# A nanobody against a Methanospirillum toxin-antitoxin protein

The surface covered by this nanobody combined short helical segments, strands and a connecting loop, with hydrophobic side chains lying beside charged ones. It belonged to the cytotoxic translational repressor of a toxin-antitoxin stability system from Methanospirillum.

Target sequence: MKVEVEIKACNFVKELPIKGRRIILKQLRRLEEPFLVSEIEKIGHDVYRLHIGRTYTVFFMIYPEGDLVRVTDILPIKTAHKRYNRFA

Starting nanobody: QVQLQESGGGLVQPGGSLRLSCAASGFTYSDDFMYWVRQAPEKGLEWVSTISYRGSYQYYADSVKGRFTVSRDNAKNTLYLQMNSLKPEDAAQYYCAKWGSGGSPGSFKYRGQGTQVTVSS

In silico complex, binder last:
Amino acid sequence: MKVEVEIKACNFVKELPIKGRRIILKQLRRLEEPFLVSEIEKIGHDVYRLHIGRTYTVFFMIYPEGDLVRVTDILPIKTAHKRYNRFA
Amino acid sequence: QVQLQESGGGLVQPGGSLRLSCAASGFTYSDDFMYWVRQAPEKGLEWVSTISYRGSYQYYADSVKGRFTVSRDNAKNTLYLQMNSLKPEDAAQYYCAKWGSGGSPGSFKYRGQGTQVTVSS
């Protein structure tokens, strides 16, 4: 699938040290074949997440009709828990 | 709690056919992508097929494309795998599976006990 990264997630990655940026970009490439990624979690009707180690969380949507994965946000895990676990 | 139960495995000759079933309960079946994965002796889990929650989109590993057909019946909470033109390399334990949900991370945490497919000449 094509992976598109929204500007909010791009900006988060650009602010990281080069090592952190490289780790995240490597993990985003896995989302080109999301069905090979068994640790993906469904967190809403169209919303999924992937933890990168114990450090970051990637939020994304899967659009089968467009052969597209859209990355909507990337956050530190602590920040992701505050923002998304409270919207239930 | 999530429960998945596979059935329909057996012994078949090369070129033969089998239809696997997976009964699902304990979750909103119609909201999830569903998987078939398999494990041959001395090998890790191999992805076989994925189907979208409405069944409109089906995905296959290259090794099974054109031979296997995944389908689902959301009214019966049942997943199917039609396997045609079976080869010796298709012999494996077959599992249905799903991604984890709601704060319970895990690599294919939810899968059944499996059903054995044996292909012998």
């Amino acid at each position: 699938m094509k992976v598109e990264v929204e500007i909010k997630a791009c900006n988060f990655v650009k602010e990281l040290p080069i090592k952190g940026r490289r780790i995240i970009l490597k993990q985003l490439r896995r989302l080109e074949e999301p069905f090979l990624v068994s640790e993906i979690e469904k967190i809403g009707h169209d919303v999924y997440r992937l933890h990168i180690g114990r450090t970051y969380t990637v939020f994304f949507m899967i659009y089968p009709e467009g052969d597209l994965v859209r990355v909507t946000d990337i956050l530190p895990i602590k920040t992701a828990h505050k923002r998304y676990n409270r919207f239930a | 709690q999530v429960q998945l139960q596979e059935s329909g495995g057996g012994l078949v000759q090369p070129g033969g056919s089998l239809r696997l079933s997976c009964a699902a309960s304990g979750f909103t079946y119609s909201d999830d992508f569903m998987y078939w994965v398999r494990q041959a002796p001395e090998k890790g889990l191999e992805w076989v097929s994925t189907i979208s929650y409405r069944g409109s989109y089906q995905y296959y590993a290259d090794s099974v494309k054109g031979r296997f057909t995944v389908s689902r019946d959301n009214a019966k909470n049942t997943l199917y795998l039609q396997m045609n033109s079976l080869k010796p390399e298709d012999a494996a334990q077959y599992y249905c599976a799903k991604w984890g949900s709601g704060g319970s991370p895990g690599s294919f945490k939810y899968r059944g006990q499996g059903t054995q497919v044996t292909v012998s000449s």

All structures and effects on binding described here were inferred by computation, not observed in experiments. Residues are numbered sequentially along each chain, without an antibody numbering scheme.

At the start, binder F33, Y35, W47, T50 and Y59 surrounded target F35. Binder W99, in the third complementarity-determining loop (CDR3), lay against target P34, F35, S38, I40, Y48 and I62. Each mutant was made from, and compared with, the best design so far, called the incumbent.

## CDR3 beside target K42

The first mutant combined S56N with G100P, and the modelled interaction got stronger. Binder position 56, in CDR2, had no steady target contact in either form. G100 had formed a backbone hydrogen bond with target K42, whereas proline rested against target I40, E41, K42 and Y48. The pose shifted, and binder F33 lost target Y48, binder Y35 lost target F35, and binder W99 lost its hydrogen bond to the target V37 backbone. Proline may have added packing and stiffness, but neither change was isolated here. Both were carried forward.

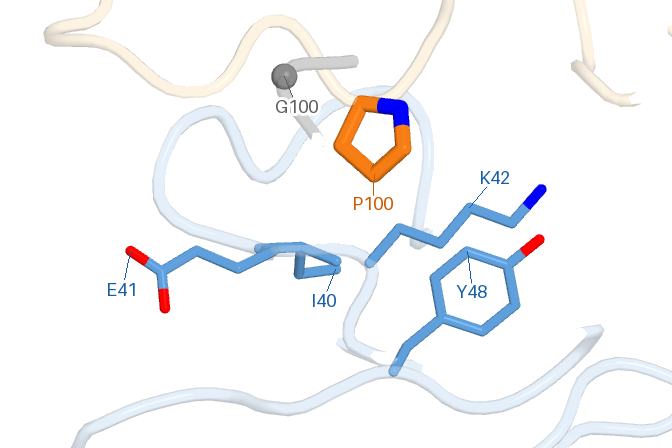
G100P with the old binder laid onto the new pose, showing the old residue in gray, the new in orange, and target I40, E41, K42 and Y48 in blue. Throughout, dashed lines are the polar contacts of just the one model drawn; the description keeps to bonds found in a majority of the models.

S101T made the modelled interaction much weaker. The serine had only grazed target S38, yet the mutant could not be placed reliably. The contacts did not explain this; threonine branches next to the backbone and perhaps disturbed the loop's shape.

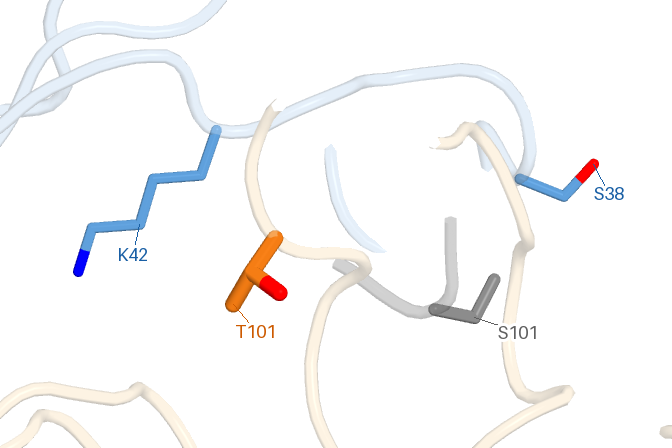
S101T laid onto the earlier pose, with target S38 and K42.

With P100Y and S101K together, the modelled interaction was also much weaker. Proline had fitted against target I40, E41, K42 and Y48, and no dependable pose emerged for the replacements. Two large side chains may have crowded the loop, though their effects could not be separated.

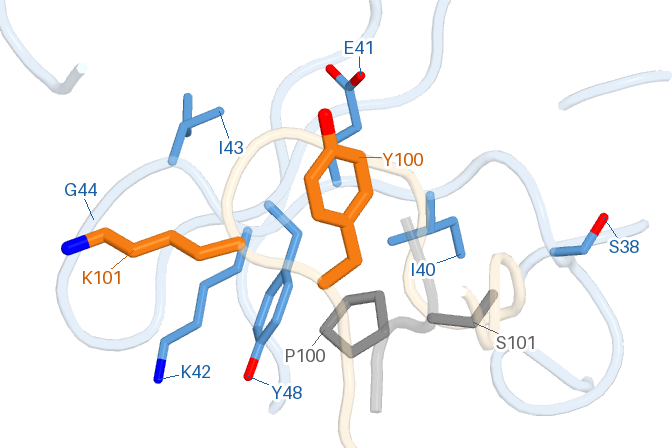
P100Y and S101K laid onto the earlier pose, near target S38, I40, E41, K42 and Y48.

## CDR2 beside target P64

Y57N left the modelled interaction about as strong as before. Binder Y57 had leaned on target P64 and E65; asparagine still touched P64 and hydrogen-bonded to its backbone. The polar bond plausibly offset the loss of the ring. The incumbent stayed.

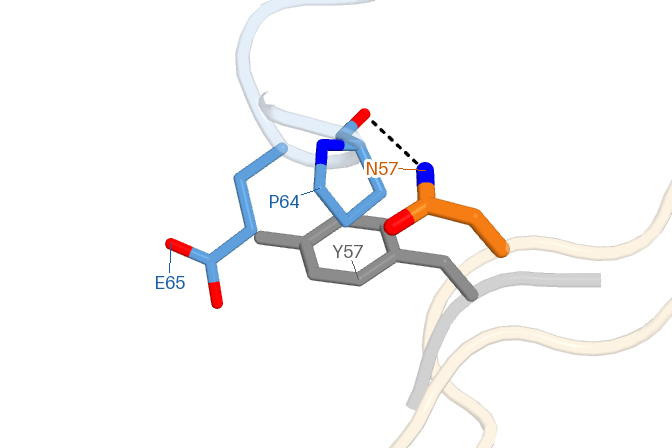
Y57N beside target P64 and E65.

The modelled interaction got weaker with Y57F, although phenylalanine still touched target P64 and E65. Since asparagine had been tolerated, a polar group may have mattered more than a ring beside this acidic part of the target.

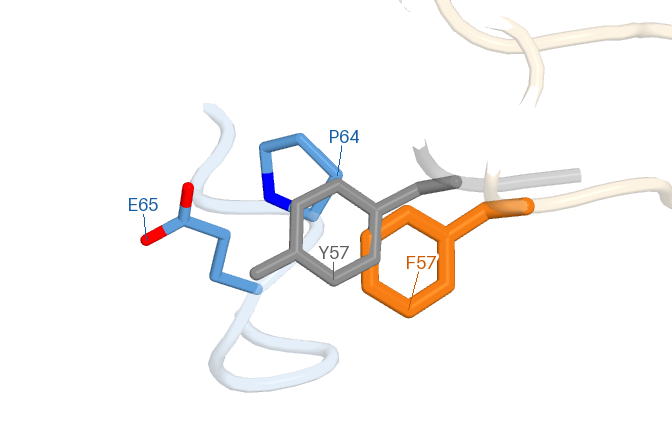
Y57F beside target P64 and E65.

## Aromatic side chains around target F35 and Y48

Pairing F33W with W99F greatly weakened the modelled interaction. Binder F33 had covered target F35 and P64, while W99 had spanned target P34, F35, I40, Y48 and I62. The mutant had no trustworthy pose. Both positions remained aromatic, which suggested that ring size and shape mattered at one or both.

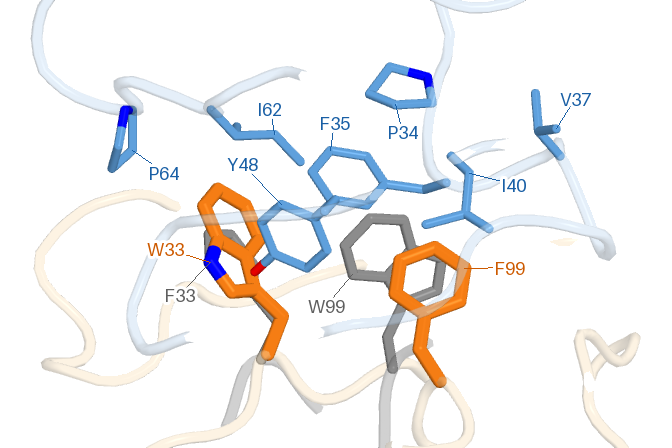
W99F and F33W among target P34, F35, I40, Y48, I62 and P64.

Y59L with W99M likewise gave a much weaker modelled interaction. Binder Y59 had touched target M1 and F35, alongside the hydrophobic patch under W99. The new contacts could not be established. Leucine and methionine are hydrophobic too, but either may have been a poor substitute for a broad, flat ring.

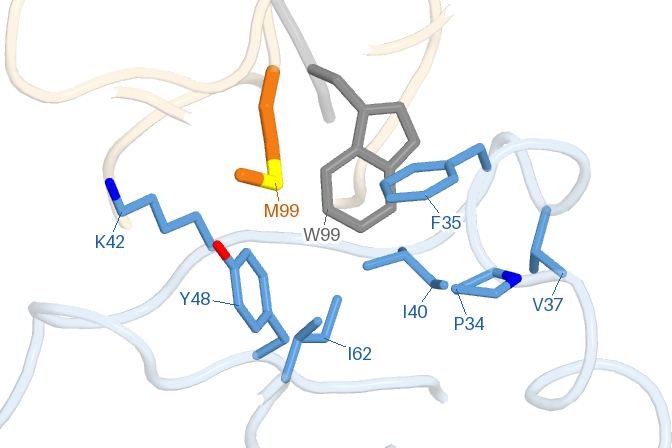
W99M laid onto the earlier pose, near target P34, F35, I40, Y48 and I62.

## The edges of CDR2 and CDR3

The next mutant carried Y53W and S101G, and its modelled interaction was weaker. Binder Y53 had hydrogen-bonded to target D46, and S101 had brushed target S38. The mutant's placement was uncertain. Loss of the tyrosine hydroxyl or extra flexibility from glycine could have been responsible.

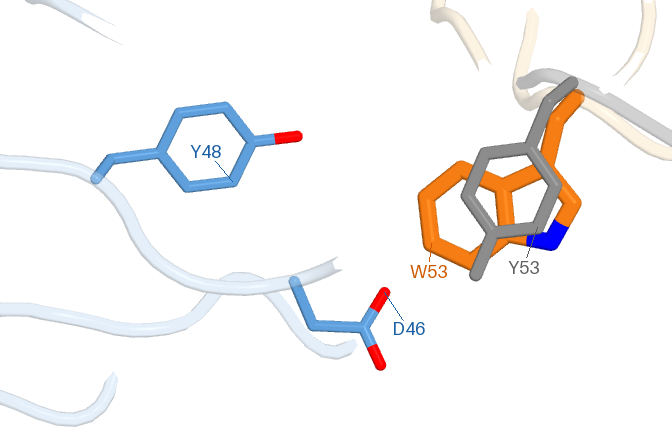
Y53W near target D46 and Y48.

R54D strengthened the modelled interaction and entered the incumbent. Neither side chain at this CDR2 position steadily touched the target, so the effect was presumably indirect, perhaps through the reversal of charge. Binder F33, Y35 and W99 regained the contacts lost in the first mutant. Meanwhile, binder D32 lost a salt bridge to target K42, and binder P100 drew away from target I40 and E41.

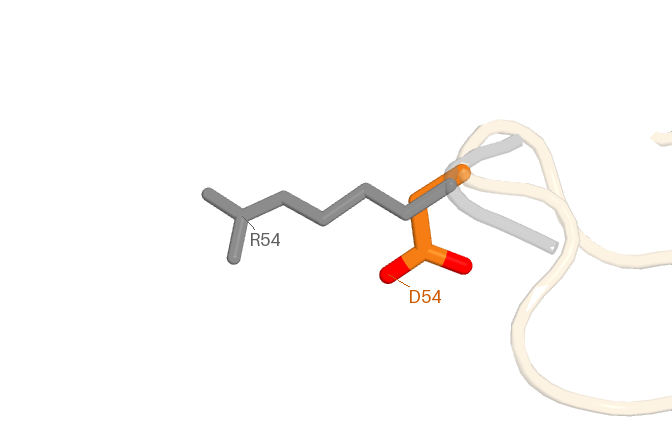
R54D, with no target residue close enough to be drawn.

After S101F, the modelled interaction was essentially unchanged, and the incumbent kept serine. That serine now touched target K42, whereas phenylalanine found no steady partner. Elsewhere, the contact rearrangement seen with R54D was largely reversed. Tolerance of so large a ring, albeit in a different background, suggested that bulk alone had not been threonine's problem.

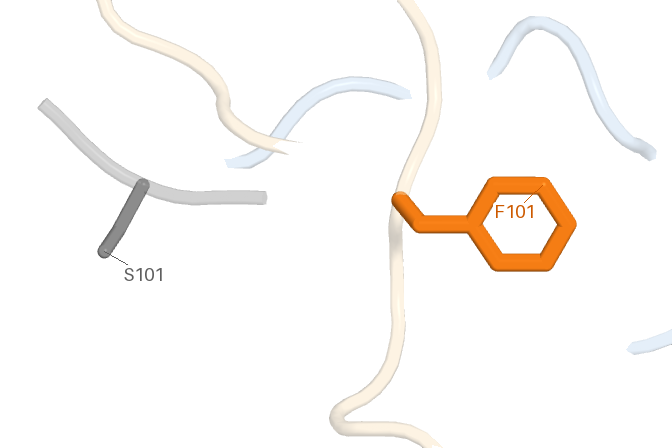
S101F with the old binder laid onto the new pose and no target residue near enough to be drawn.

## CDR1 and CDR3 along target P34 to K42

W99F together with S104G left the modelled interaction much weaker. In a shifted pose, phenylalanine kept target F35, I40 and Y48 but no longer reached P34 or I62. It also lacked the indole NH with which tryptophan could bond to the target V37 backbone. Binder positions 103 and 104 both lost backbone hydrogen bonds to target E41. The smaller ring was a plausible cause, but the glycine could have contributed.

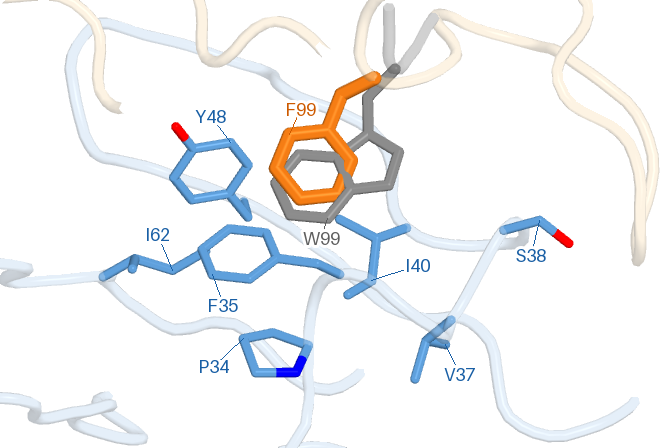
W99F among target P34, F35, V37, S38, I40, Y48 and I62.

A much weaker modelled interaction also followed D31S with G103S. Binder D31 had bonded through its backbone to target K42, and binder G103 likewise to target E41 and R49. No reliable pose was found. Serine could in principle keep such bonds, so the cost may have come from losing aspartate's charge or a turn that needed glycine.

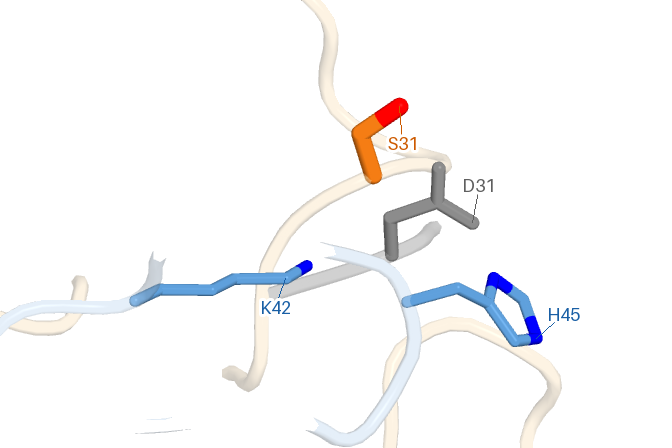
D31S near target K42 and H45.

When D31H was combined with W99Y, the modelled interaction became much weaker. Histidine kept the backbone bond to target K42 and added packing and a hydrogen bond with target H45. Tyrosine bonded to the target P34 backbone, but its packing was confined to target I40 and Y48. Binder G103 lost its bonds to target E41 and R49, and binder F108 left target S38. New polar contacts apparently could not compensate for these losses.

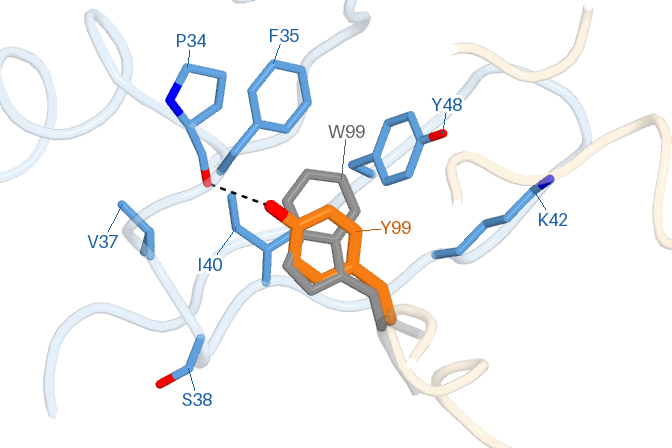
W99Y near target P34, F35, V37, I40 and Y48.

## The binder face over target F35 and the adjoining strand

Y29F with Y35M produced a stronger modelled interaction, and both CDR1 changes joined the incumbent. Binder position 29 had no steady target contact before or after. Methionine took over tyrosine's contact with target F35, where its flexible chain may have fitted more easily, though neither change was tested alone. Binder D32 regained its salt bridge to target K42, and binder P100 regained target I40 and E41 while losing a backbone bond to K42. Binder F33 lost target Y48, and binder W99 its bond to target V37.

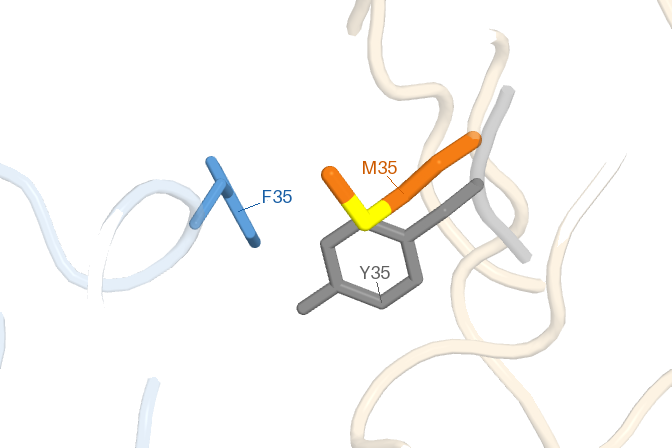
Binder Y35M against target F35.

T50V and P100S together weakened the modelled interaction sharply. Valine, like threonine, touched target F35. Serine kept target E41, K42 and Y48 and added a backbone bond to K42, but lost I40. Binder S107 and F108 gained contacts with target S38, while binder D32 lost its salt bridge and binder M35 left target F35. Either removing the threonine hydroxyl or introducing serine could have unsettled the fit.

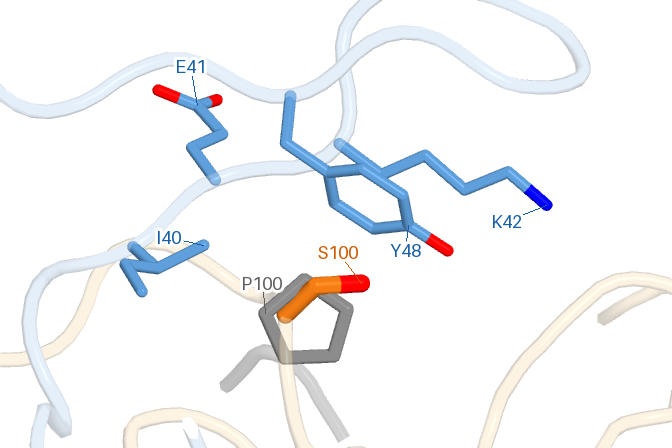
P100S beside target I40, E41, K42 and Y48.

P100G made no appreciable difference to the modelled interaction, so proline stayed. Glycine exchanged the ring's packing for a backbone hydrogen bond with target K42. Binder W99 gained a bond to the target P34 backbone, and binder S107 and F108 engaged target S38. The loop seemed to have two comparable arrangements, a caution against crediting proline alone for the first mutant's gain.

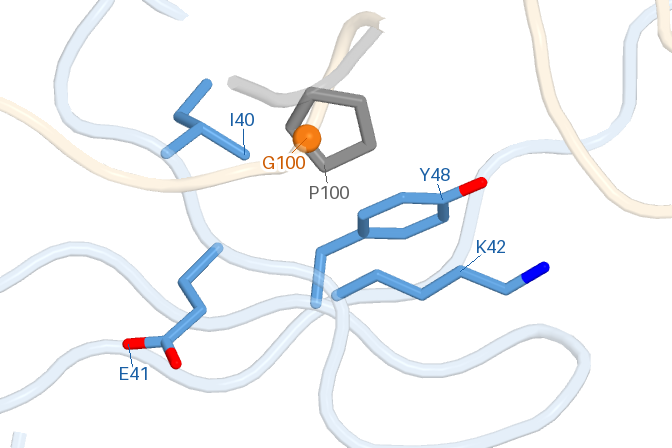
P100G beside target I40, E41, K42 and Y48.

With T50D and P100S, the modelled interaction got much weaker. Binder T50 had touched target F35, and P100 had met target I40, E41, K42 and Y48; the mutant could not be positioned with confidence. Burying a carboxylate against a hydrophobic ring would probably be costly. However, both changes at position 50 came with P100S, so serine remained a possible cause.

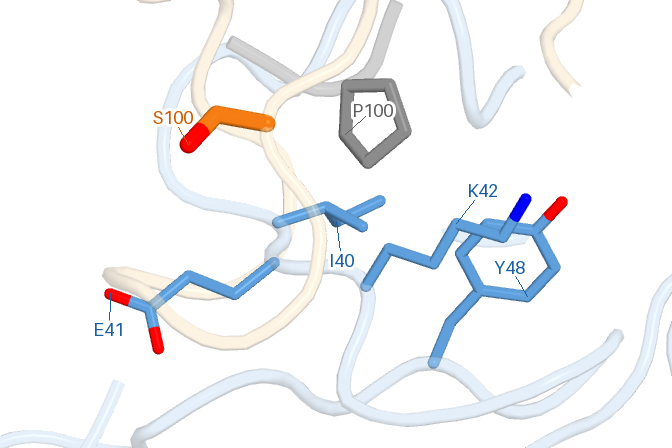
P100S laid onto the earlier pose, with target I40, E41, K42 and Y48.

## The whole interface

The best design carried Y29F, Y35M, R54D, S56N and G100P. Its modelled interaction was much stronger than that of the start, and its interface was predicted with moderate confidence.

Final nanobody: QVQLQESGGGLVQPGGSLRLSCAASGFTFSDDFMMWVRQAPEKGLEWVSTISYDGNYQYYADSVKGRFTVSRDNAKNTLYLQMNSLKPEDAAQYYCAKWPSGGSPGSFKYRGQGTQVTVSS

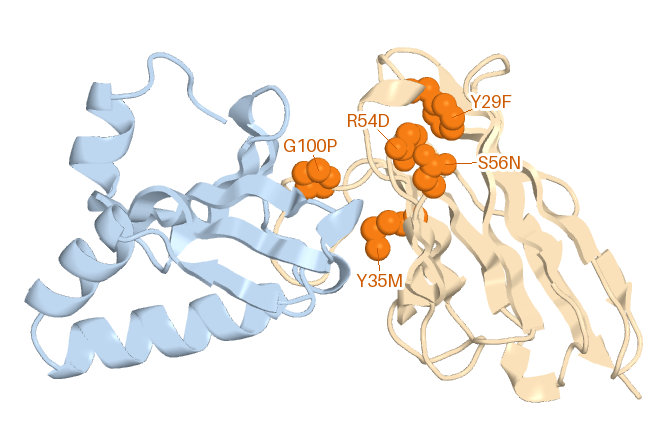
The final complex, with the target pale blue, the binder pale orange and side chains that differ from the start as orange spheres.

The predictions favored broad hydrophobic coverage of target P34, F35, I40, Y48 and I62, supplied by tryptophan at binder position 99. Binder F33, M35, T50 and Y59 completed the enclosure of target F35, and binder W47 covered target L36. Beside target K42, they favored proline or glycine at binder position 100, with D31 and D32 supplying a backbone bond and a salt bridge. In CDR2, they preferred tyrosine or asparagine to phenylalanine at 57, and aspartate to arginine at 54.

The clearest single changes to avoid were S101T and, less severely, Y57F. Every mutant that replaced W99 or T50, or put serine or tyrosine at 100, was also predicted to bind much more weakly, as was D31S with G103S. Those warnings came from paired changes and could not be assigned to one residue.